Antibody Fv variants against an HK97 gp10 family phage protein

A helical glutamate lay amid the binding site on the target, an HK97 gp10 family phage protein from Bacillota. The site also took in a helical stretch bearing a tyrosine and several lysines, a short strand and a loop. All structures and outcomes here were computed by a prediction model, not measured, and real binding may differ.

Target sequence: MLKLSRLETDMEMIAKKAIYAGAKVVADAMKINLKGVLSDEATGELVEAMGITPIKLLGGQWTAKIGFDGYDANGVAYQLIARILESGTSTRKKKPFMRKTMNQVKKQVAEVMTQVIDEEMKKIFG

Starting Fv: VH: QVQLVQSGAEVKKPGASVKVSCKASGYNFKDSRIHWVRQAPGQGLEWMGYIIIIPDDTKYNEKFRGKATMTSDTSASTAYMELSSLRSDDTAVYYCARRAKRKRTMDYWGQGTTVTVSS VL: DIVMTQSPSTLSASVGDRVTITCKASQDINNNLAWYQQKPGKAPKLLISDATSLQSGVPSRFSGSGSGTEFTLTISSLQPDDFATYFCQQTKITPWTFGQGTKLEIK

Here is the predicted structure of the unmutated complex.
Amino acid sequence: MLKLSRLETDMEMIAKKAIYAGAKVVADAMKINLKGVLSDEATGELVEAMGITPIKLLGGQWTAKIGFDGYDANGVAYQLIARILESGTSTRKKKPFMRKTMNQVKKQVAEVMTQVIDEEMKKIFG
Amino acid sequence: QVQLVQSGAEVKKPGASVKVSCKASGYNFKDSRIHWVRQAPGQGLEWMGYIIIIPDDTKYNEKFRGKATMTSDTSASTAYMELSSLRSDDTAVYYCARRAKRKRTMDYWGQGTTVTVSS
Amino acid sequence: DIVMTQSPSTLSASVGDRVTITCKASQDINNNLAWYQQKPGKAPKLLISDATSLQSGVPSRFSGSGSGTEFTLTISSLQPDDFATYFCQQTKITPWTFGQGTKLEIK
Repeated sequence: MLKLSRLETDMEMIAKKAIYAGAKVVADAMKINLKGVLSDEATGELVEAMGITPIKLLGGQWTAKIGFDGYDANGVAYQLIARILESGTSTRKKKPFMRKTMNQVKKQVAEVMTQVIDEEMKKIFG
Repeated sequence: QVQLVQSGAEVKKPGASVKVSCKASGYNFKDSRIHWVRQAPGQGLEWMGYIIIIPDDTKYNEKFRGKATMTSDTSASTAYMELSSLRSDDTAVYYCARRAKRKRTMDYWGQGTTVTVSS
Repeated sequence: DIVMTQSPSTLSASVGDRVTITCKASQDINNNLAWYQQKPGKAPKLLISDATSLQSGVPSRFSGSGSGTEFTLTISSLQPDDFATYFCQQTKITPWTFGQGTKLEIK
């Protein structure tokens, strides 16, 4: 019971560290893919707006999303700009950089998350 | 409470380099957007650029490209700025500052690091 | 680069005075303007974001106005703690440039 209670707290910390490491891999790759679909100026603004949502327990899984926070100089939400770019509009062809990124890095994300978990478990158990 | 604590004053000779540190506390460092601003003696403020942690990215004011190098150490919750090939006109106070979430302004500032370059 | 020009460069005033500092941008920056206060030997302190939005903890005697190319910082009743140098900063386009500063001195 004492070890189990501490283990639950340590496991939450370990899960969050792993998710942040995986999210960094995704964010770095997304930056590269944005350069392929936007002007240099527009890419810089979206990269600067990129962030990780709070890590939440949803449906029994710890989850986080990479999104875009804030507004451009004209008051347009960066999240909206990214959604339009990814999905397109009735008059504008989609340029799905998010899906491309996820496909490119899913193996690397799994490897990094596993490595972080293994390293952190060794610190606790020894 | 958010706090940025910078390394102490430095006196350097021309041609040397210096690395200024900026240790962050009171928030998750991985969410950091750290800007660097300099202020020469008796002068105004000059934006040098920023580093962000996720994604790993830096942007420099072109005036300081090649002069300044911005890095970070996530395990130490610390941002760094290295100035190379120091000249006497690099003498200034160097500030780190955190960009406010969802804003384009700096809401928390380090105390400043005085770098003096003299022969 | 967007040039930010403040006026006046130095302003002498007495406690209780209403003071106005202006900042002019070389091109339209919408409301992408911040005001900072700096005392000698100290880091700048954010007062106002988005031209008019008062930062939490800043006294209500501070106010900002303007949009486009002309902006004003007003202190409605000057207090001893307000003698400092004030900087505007545009945040529309990098490099995010500052005005040259306005030094507010005791008359």

HC and LC mark the binder's heavy and light chains, each numbered sequentially rather than by an antibody scheme. Each candidate was made from, and compared with, the working design, meaning the best one up to that point.

The first replacement was LC K92V in CDR-L3, where the lysine rested against target Ala73. The binder bearing it was predicted to stick far worse than the working design. The model could not place it reliably, which suggested that a short, branched valine could not stand in for lysine's reach or charge.

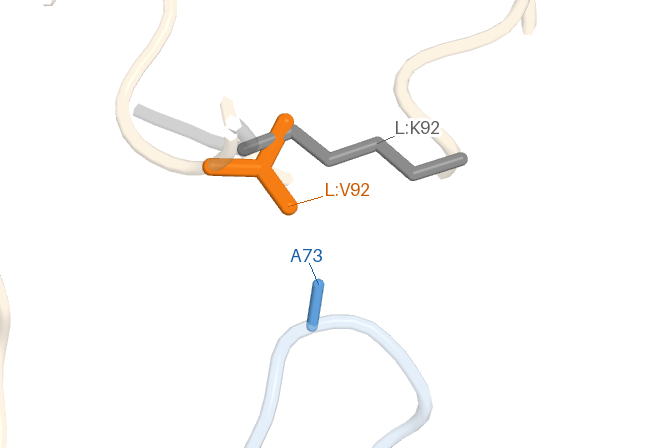
LC K92V is laid onto the earlier pose beside target Ala73, with the old side chain gray, the new one orange and target residues blue. In every panel, a dashed line is a polar contact in that particular model; the discussion ignores those that don't recur across predictions.

HC I53N altered a CDR-H2 isoleucine whose contact with target Lys24 was a backbone hydrogen bond. Binding dropped sharply, per the model, and no dependable complex emerged. That bond did not explain the loss, since asparagine has the same backbone; the isoleucine may have supported the loop's shape.

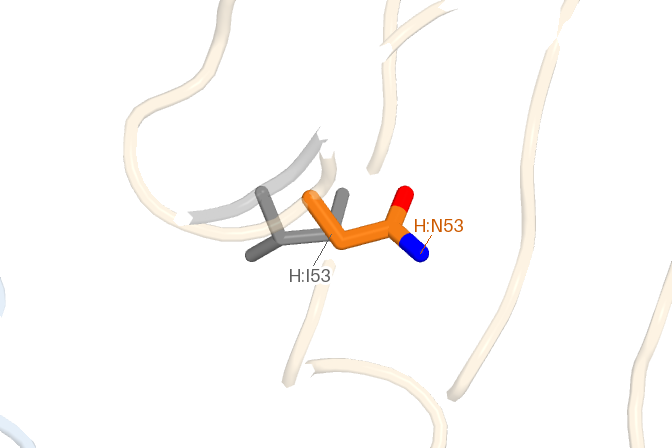
HC I53N is laid onto the earlier pose, with no target residue near enough to draw.

HC R33A and R99G were made together. Arg33 in CDR-H1 had hydrogen-bonded to the backbone of target Glu48 and Met50, while Arg99 in CDR-H3 had lain against Glu48, bonding to its backbone and pairing with its charge. Predicted binding was severely impaired. The candidate had no convincing pose, probably because this polar network was gone, though the two losses could not be separated.

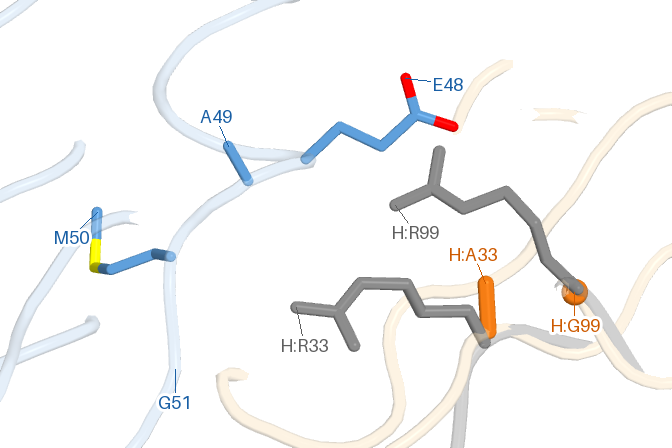
HC R33A and R99G are overlaid on the earlier pose near target Glu48, Ala49, Met50 and Gly51.

In CDR-H2, HC I52Y replaced an isoleucine touching target Val47, and HC D56H an aspartate with backbone hydrogen bonds to target Asp28 and Lys31. Adding the pair was expected to make binding much weaker. No trustworthy arrangement was found. The bulkier rings may have crowded the loop, but neither could be blamed alone.

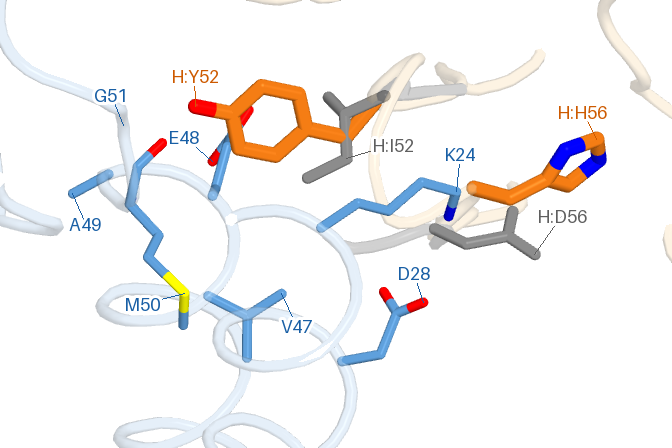
HC I52Y and D56H are overlaid on the earlier pose with target Lys24, Asp28 and Val47 through Gly51.

HC D31L changed a CDR-H1 aspartate that only grazed target Tyr20. Predicted affinity improved, and this candidate became the working design. The leucine settled against target Tyr20 and Ile52. An aromatic ring beside an aliphatic side chain offers a greasy surface, which likely suited leucine better than a carboxylate that prefers water.

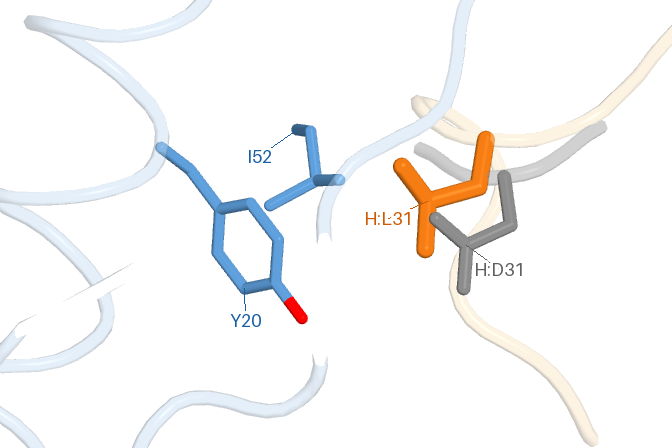
HC D31L is shown with target Tyr20 and Ile52.

HC R104N replaced a CDR-H3 arginine that formed a salt bridge with target Glu45, lay along Asp72 and Ala73, and hydrogen-bonded to Tyr78. Computationally, the candidate bound far less favorably than the working design. Its placement was uncertain; asparagine presumably lacked the length and charge to span those partners.

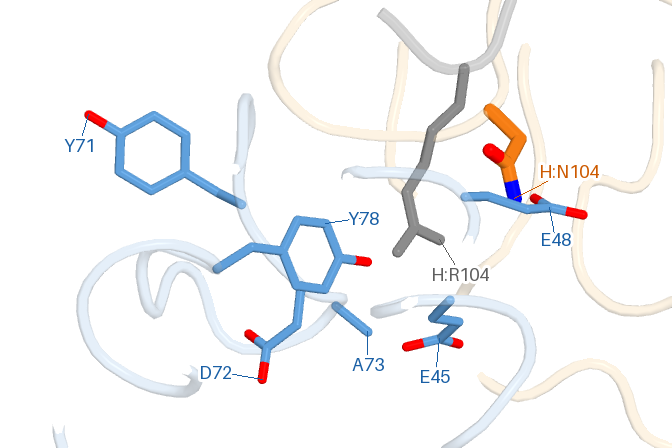
HC R104N is shown among target Glu45, Glu48, Tyr71, Asp72, Ala73 and Tyr78.

HC R99S changed only the arginine that leaned on target Glu48 and formed a salt bridge with it. The binder bearing serine was predicted to stick far worse. With no reliable complex to inspect, the likeliest reading was that Glu48 needed a long, positive partner here.

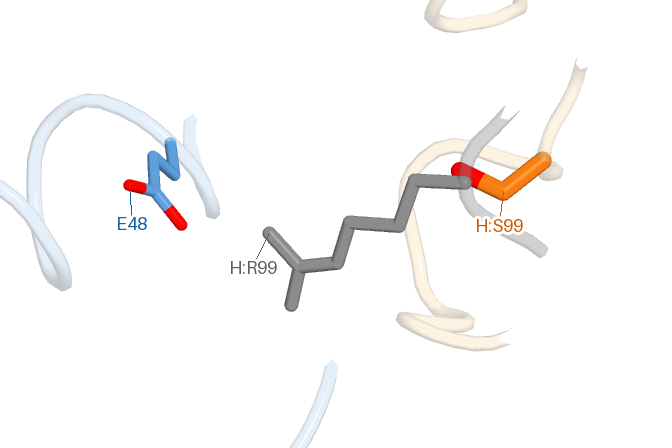
HC R99S is shown with target Glu48.

HC P55L replaced the CDR-H2 proline nestled among target Ala27, Asp28, Lys31, Val47 and Met50. Modelled binding fell steeply, and the Fv found no clear seat. Leucine is also nonpolar, so the proline's compact shape or its restraint of the backbone was probably what mattered.

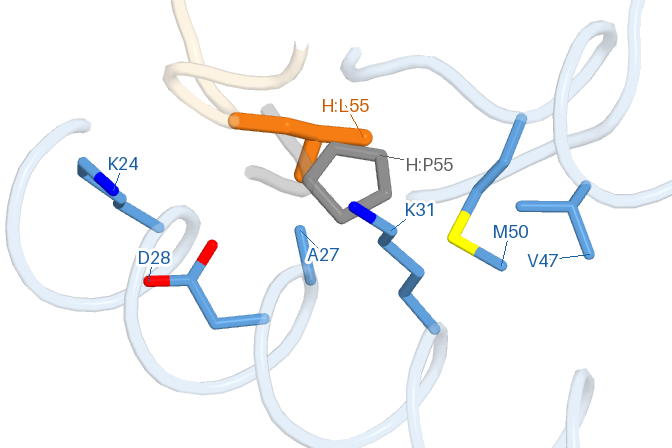
HC P55L is shown with target Lys24, Ala27, Asp28, Lys31, Val47 and Met50.

HC N28D and K30E came together in CDR-H1. In the working design, Asn28 merely brushed target Tyr20 and Lys30 had no lasting contact. Predicted binding was improved, and both replacements were carried forward. HC Asp28 formed a salt bridge with target Lys16 and a hydrogen bond to Tyr20, and both new side chains lay against that tyrosine. Elsewhere, HC Tyr50 gained a hydrogen bond to target Glu48 and HC Ile54 reached Tyr20, while HC Ile52 left target Val47. A more acidic loop plausibly suited this lysine-bearing helix, though the gain belonged to the pair.

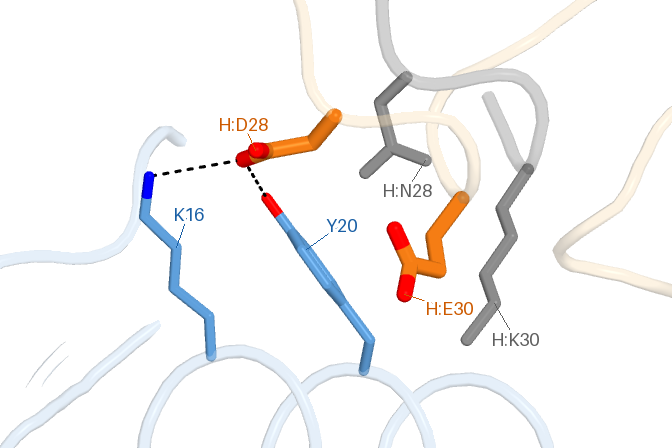
HC N28D and K30E are shown with target Lys16 and Tyr20.

HC R99K was combined with HC R104N. At this stage Arg99 held target Glu48 by a salt bridge and a bond to its backbone, and Arg104 hydrogen-bonded to target Tyr78. Adding both was expected to weaken binding greatly. No credible pose resulted. Because R104N had been very damaging alone, the candidate did not reveal whether lysine could serve at HC position 99.

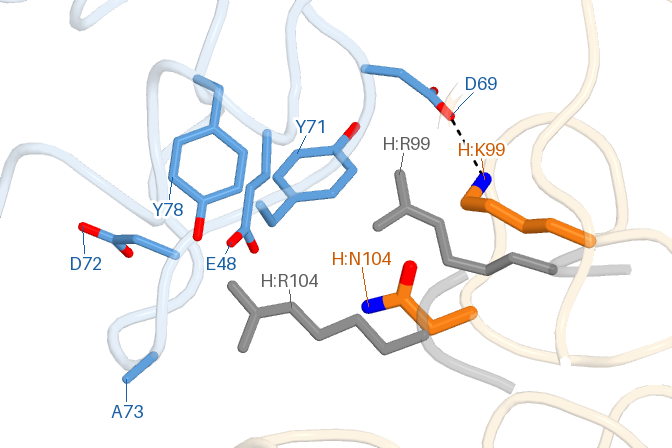
HC R99K and R104N are shown with target Glu48, Asp69, Tyr71, Asp72, Ala73 and Tyr78.

LC W96R replaced a CDR-L3 tryptophan that scarcely reached target Glu48. Predicted affinity rose, and the replacement joined the working design. The arginine made its own salt bridge to Glu48, alongside that of HC Arg99, while HC Tyr50 lost its hydrogen bond there. The added charge pair apparently outweighed that loss.

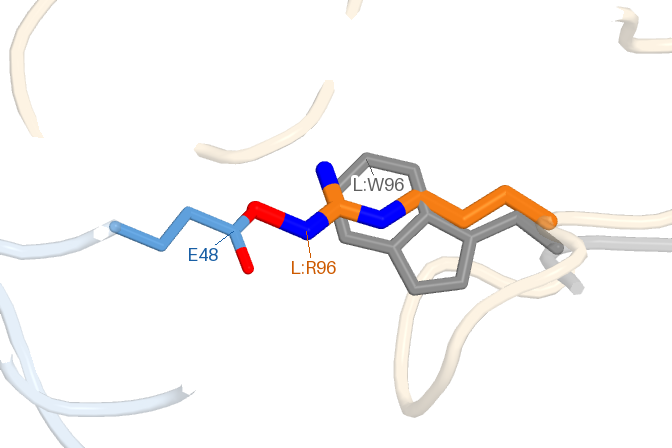
LC W96R is shown with target Glu48.

HC E30G and R33M removed the glutamate resting on target Tyr20 and the arginine bonded to the backbone of target Glu48 and Met50. Computationally, this candidate bound much less favorably than the working design. Gly30 kept no steady contact, and Met33 touched Glu48 without those hydrogen bonds. HC Arg99 also lost its salt bridge, and HC Ile52 shifted from target Glu48 to Val47. Methionine's side chain cannot donate such bonds, so a disrupted network around Glu48 was a likely cause, although the glycine may have contributed.

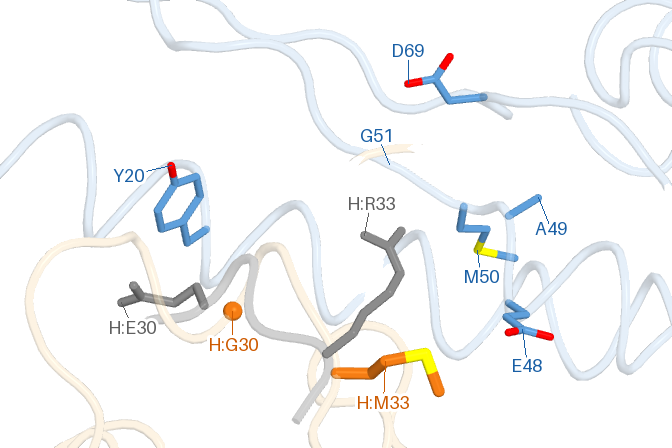
HC E30G and R33M are shown with target Tyr20, Glu48 through Gly51, and Asp69.

HC Y50A and I54L altered CDR-H2, where Tyr50 lay against target Glu48 and Ile54 against target Tyr20, Lys24 and Ile52. The binder bearing them was predicted to stick worse than the working design. Ala50 made no consistent contact, Leu54 met target Ala23, Lys24 and Ala27, and HC Lys59 picked up target Gly44. The new contacts seemingly did not repay those lost, but each replacement's share was unresolved.

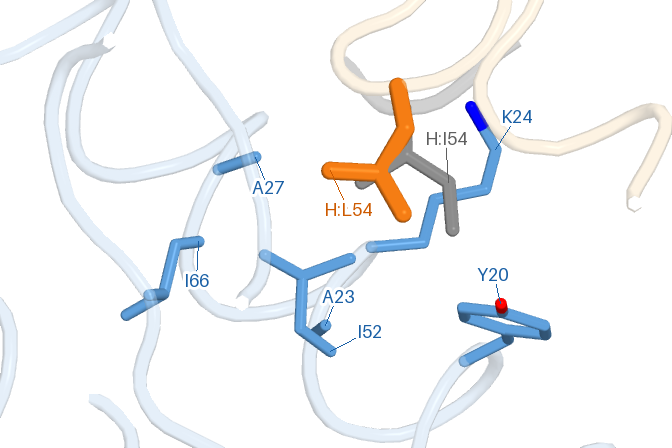
HC I54L is shown with target Tyr20, Ala23, Lys24, Ala27, Ile52 and Ile66.

HC D28I replaced the aspartate that touched target Lys16 and Tyr20, with a salt bridge to the former and a hydrogen bond to the latter. Binding dropped heavily, per the model. Isoleucine kept only the packing against Tyr20, which implied that this position's value lay in its polar bonds.

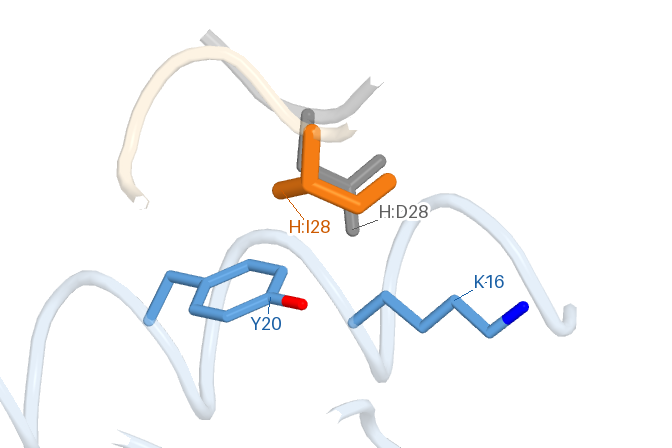
HC D28I is shown with target Lys16 and Tyr20.

The best design overall carried HC N28D, K30E and D31L with LC W96R. It was predicted to bind far better than the start, with moderate confidence in the modelled interface.

Final Fv: VH: QVQLVQSGAEVKKPGASVKVSCKASGYDFELSRIHWVRQAPGQGLEWMGYIIIIPDDTKYNEKFRGKATMTSDTSASTAYMELSSLRSDDTAVYYCARRAKRKRTMDYWGQGTTVTVSS VL: DIVMTQSPSTLSASVGDRVTITCKASQDINNNLAWYQQKPGKAPKLLISDATSLQSGVPSRFSGSGSGTEFTLTISSLQPDDFATYFCQQTKITPRTFGQGTKLEIK

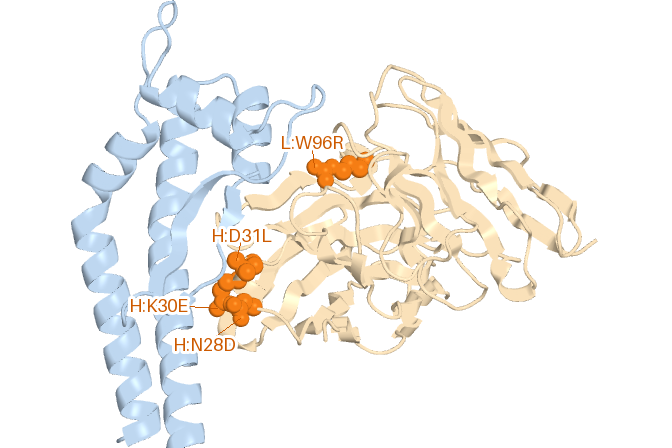
The whole final complex is shown with the target pale blue, the binder pale orange and the side chains that differ from the start as orange spheres.

The predictions favored a binder that surrounded target Glu48 with arginines: HC Arg99 and LC Arg96 for its charge, and HC Arg33 for the backbone there and at Met50. Long, basic side chains were also preferred toward target Ala73 and Tyr78, at LC Lys92 and HC Arg104. HC Arg102 paired with target Asp69, and HC Asp57 with target Lys31, but neither was varied.

Around target Lys16 and Tyr20, the model favored different chemistry: aspartate at HC 28, accompanied by a glutamate at HC 30 that was never tested alone, and a nonpolar leucine at HC 31 against target Tyr20 and Ile52. CDR-H2 fared best unchanged, most clearly at HC Ile53 and Pro55. The predictions argued against shortening or neutralizing the tested basic residues facing Glu48, Ala73 and Tyr78, reshaping CDR-H2, and trading the polar bonds of HC Asp28 for nonpolar contact alone.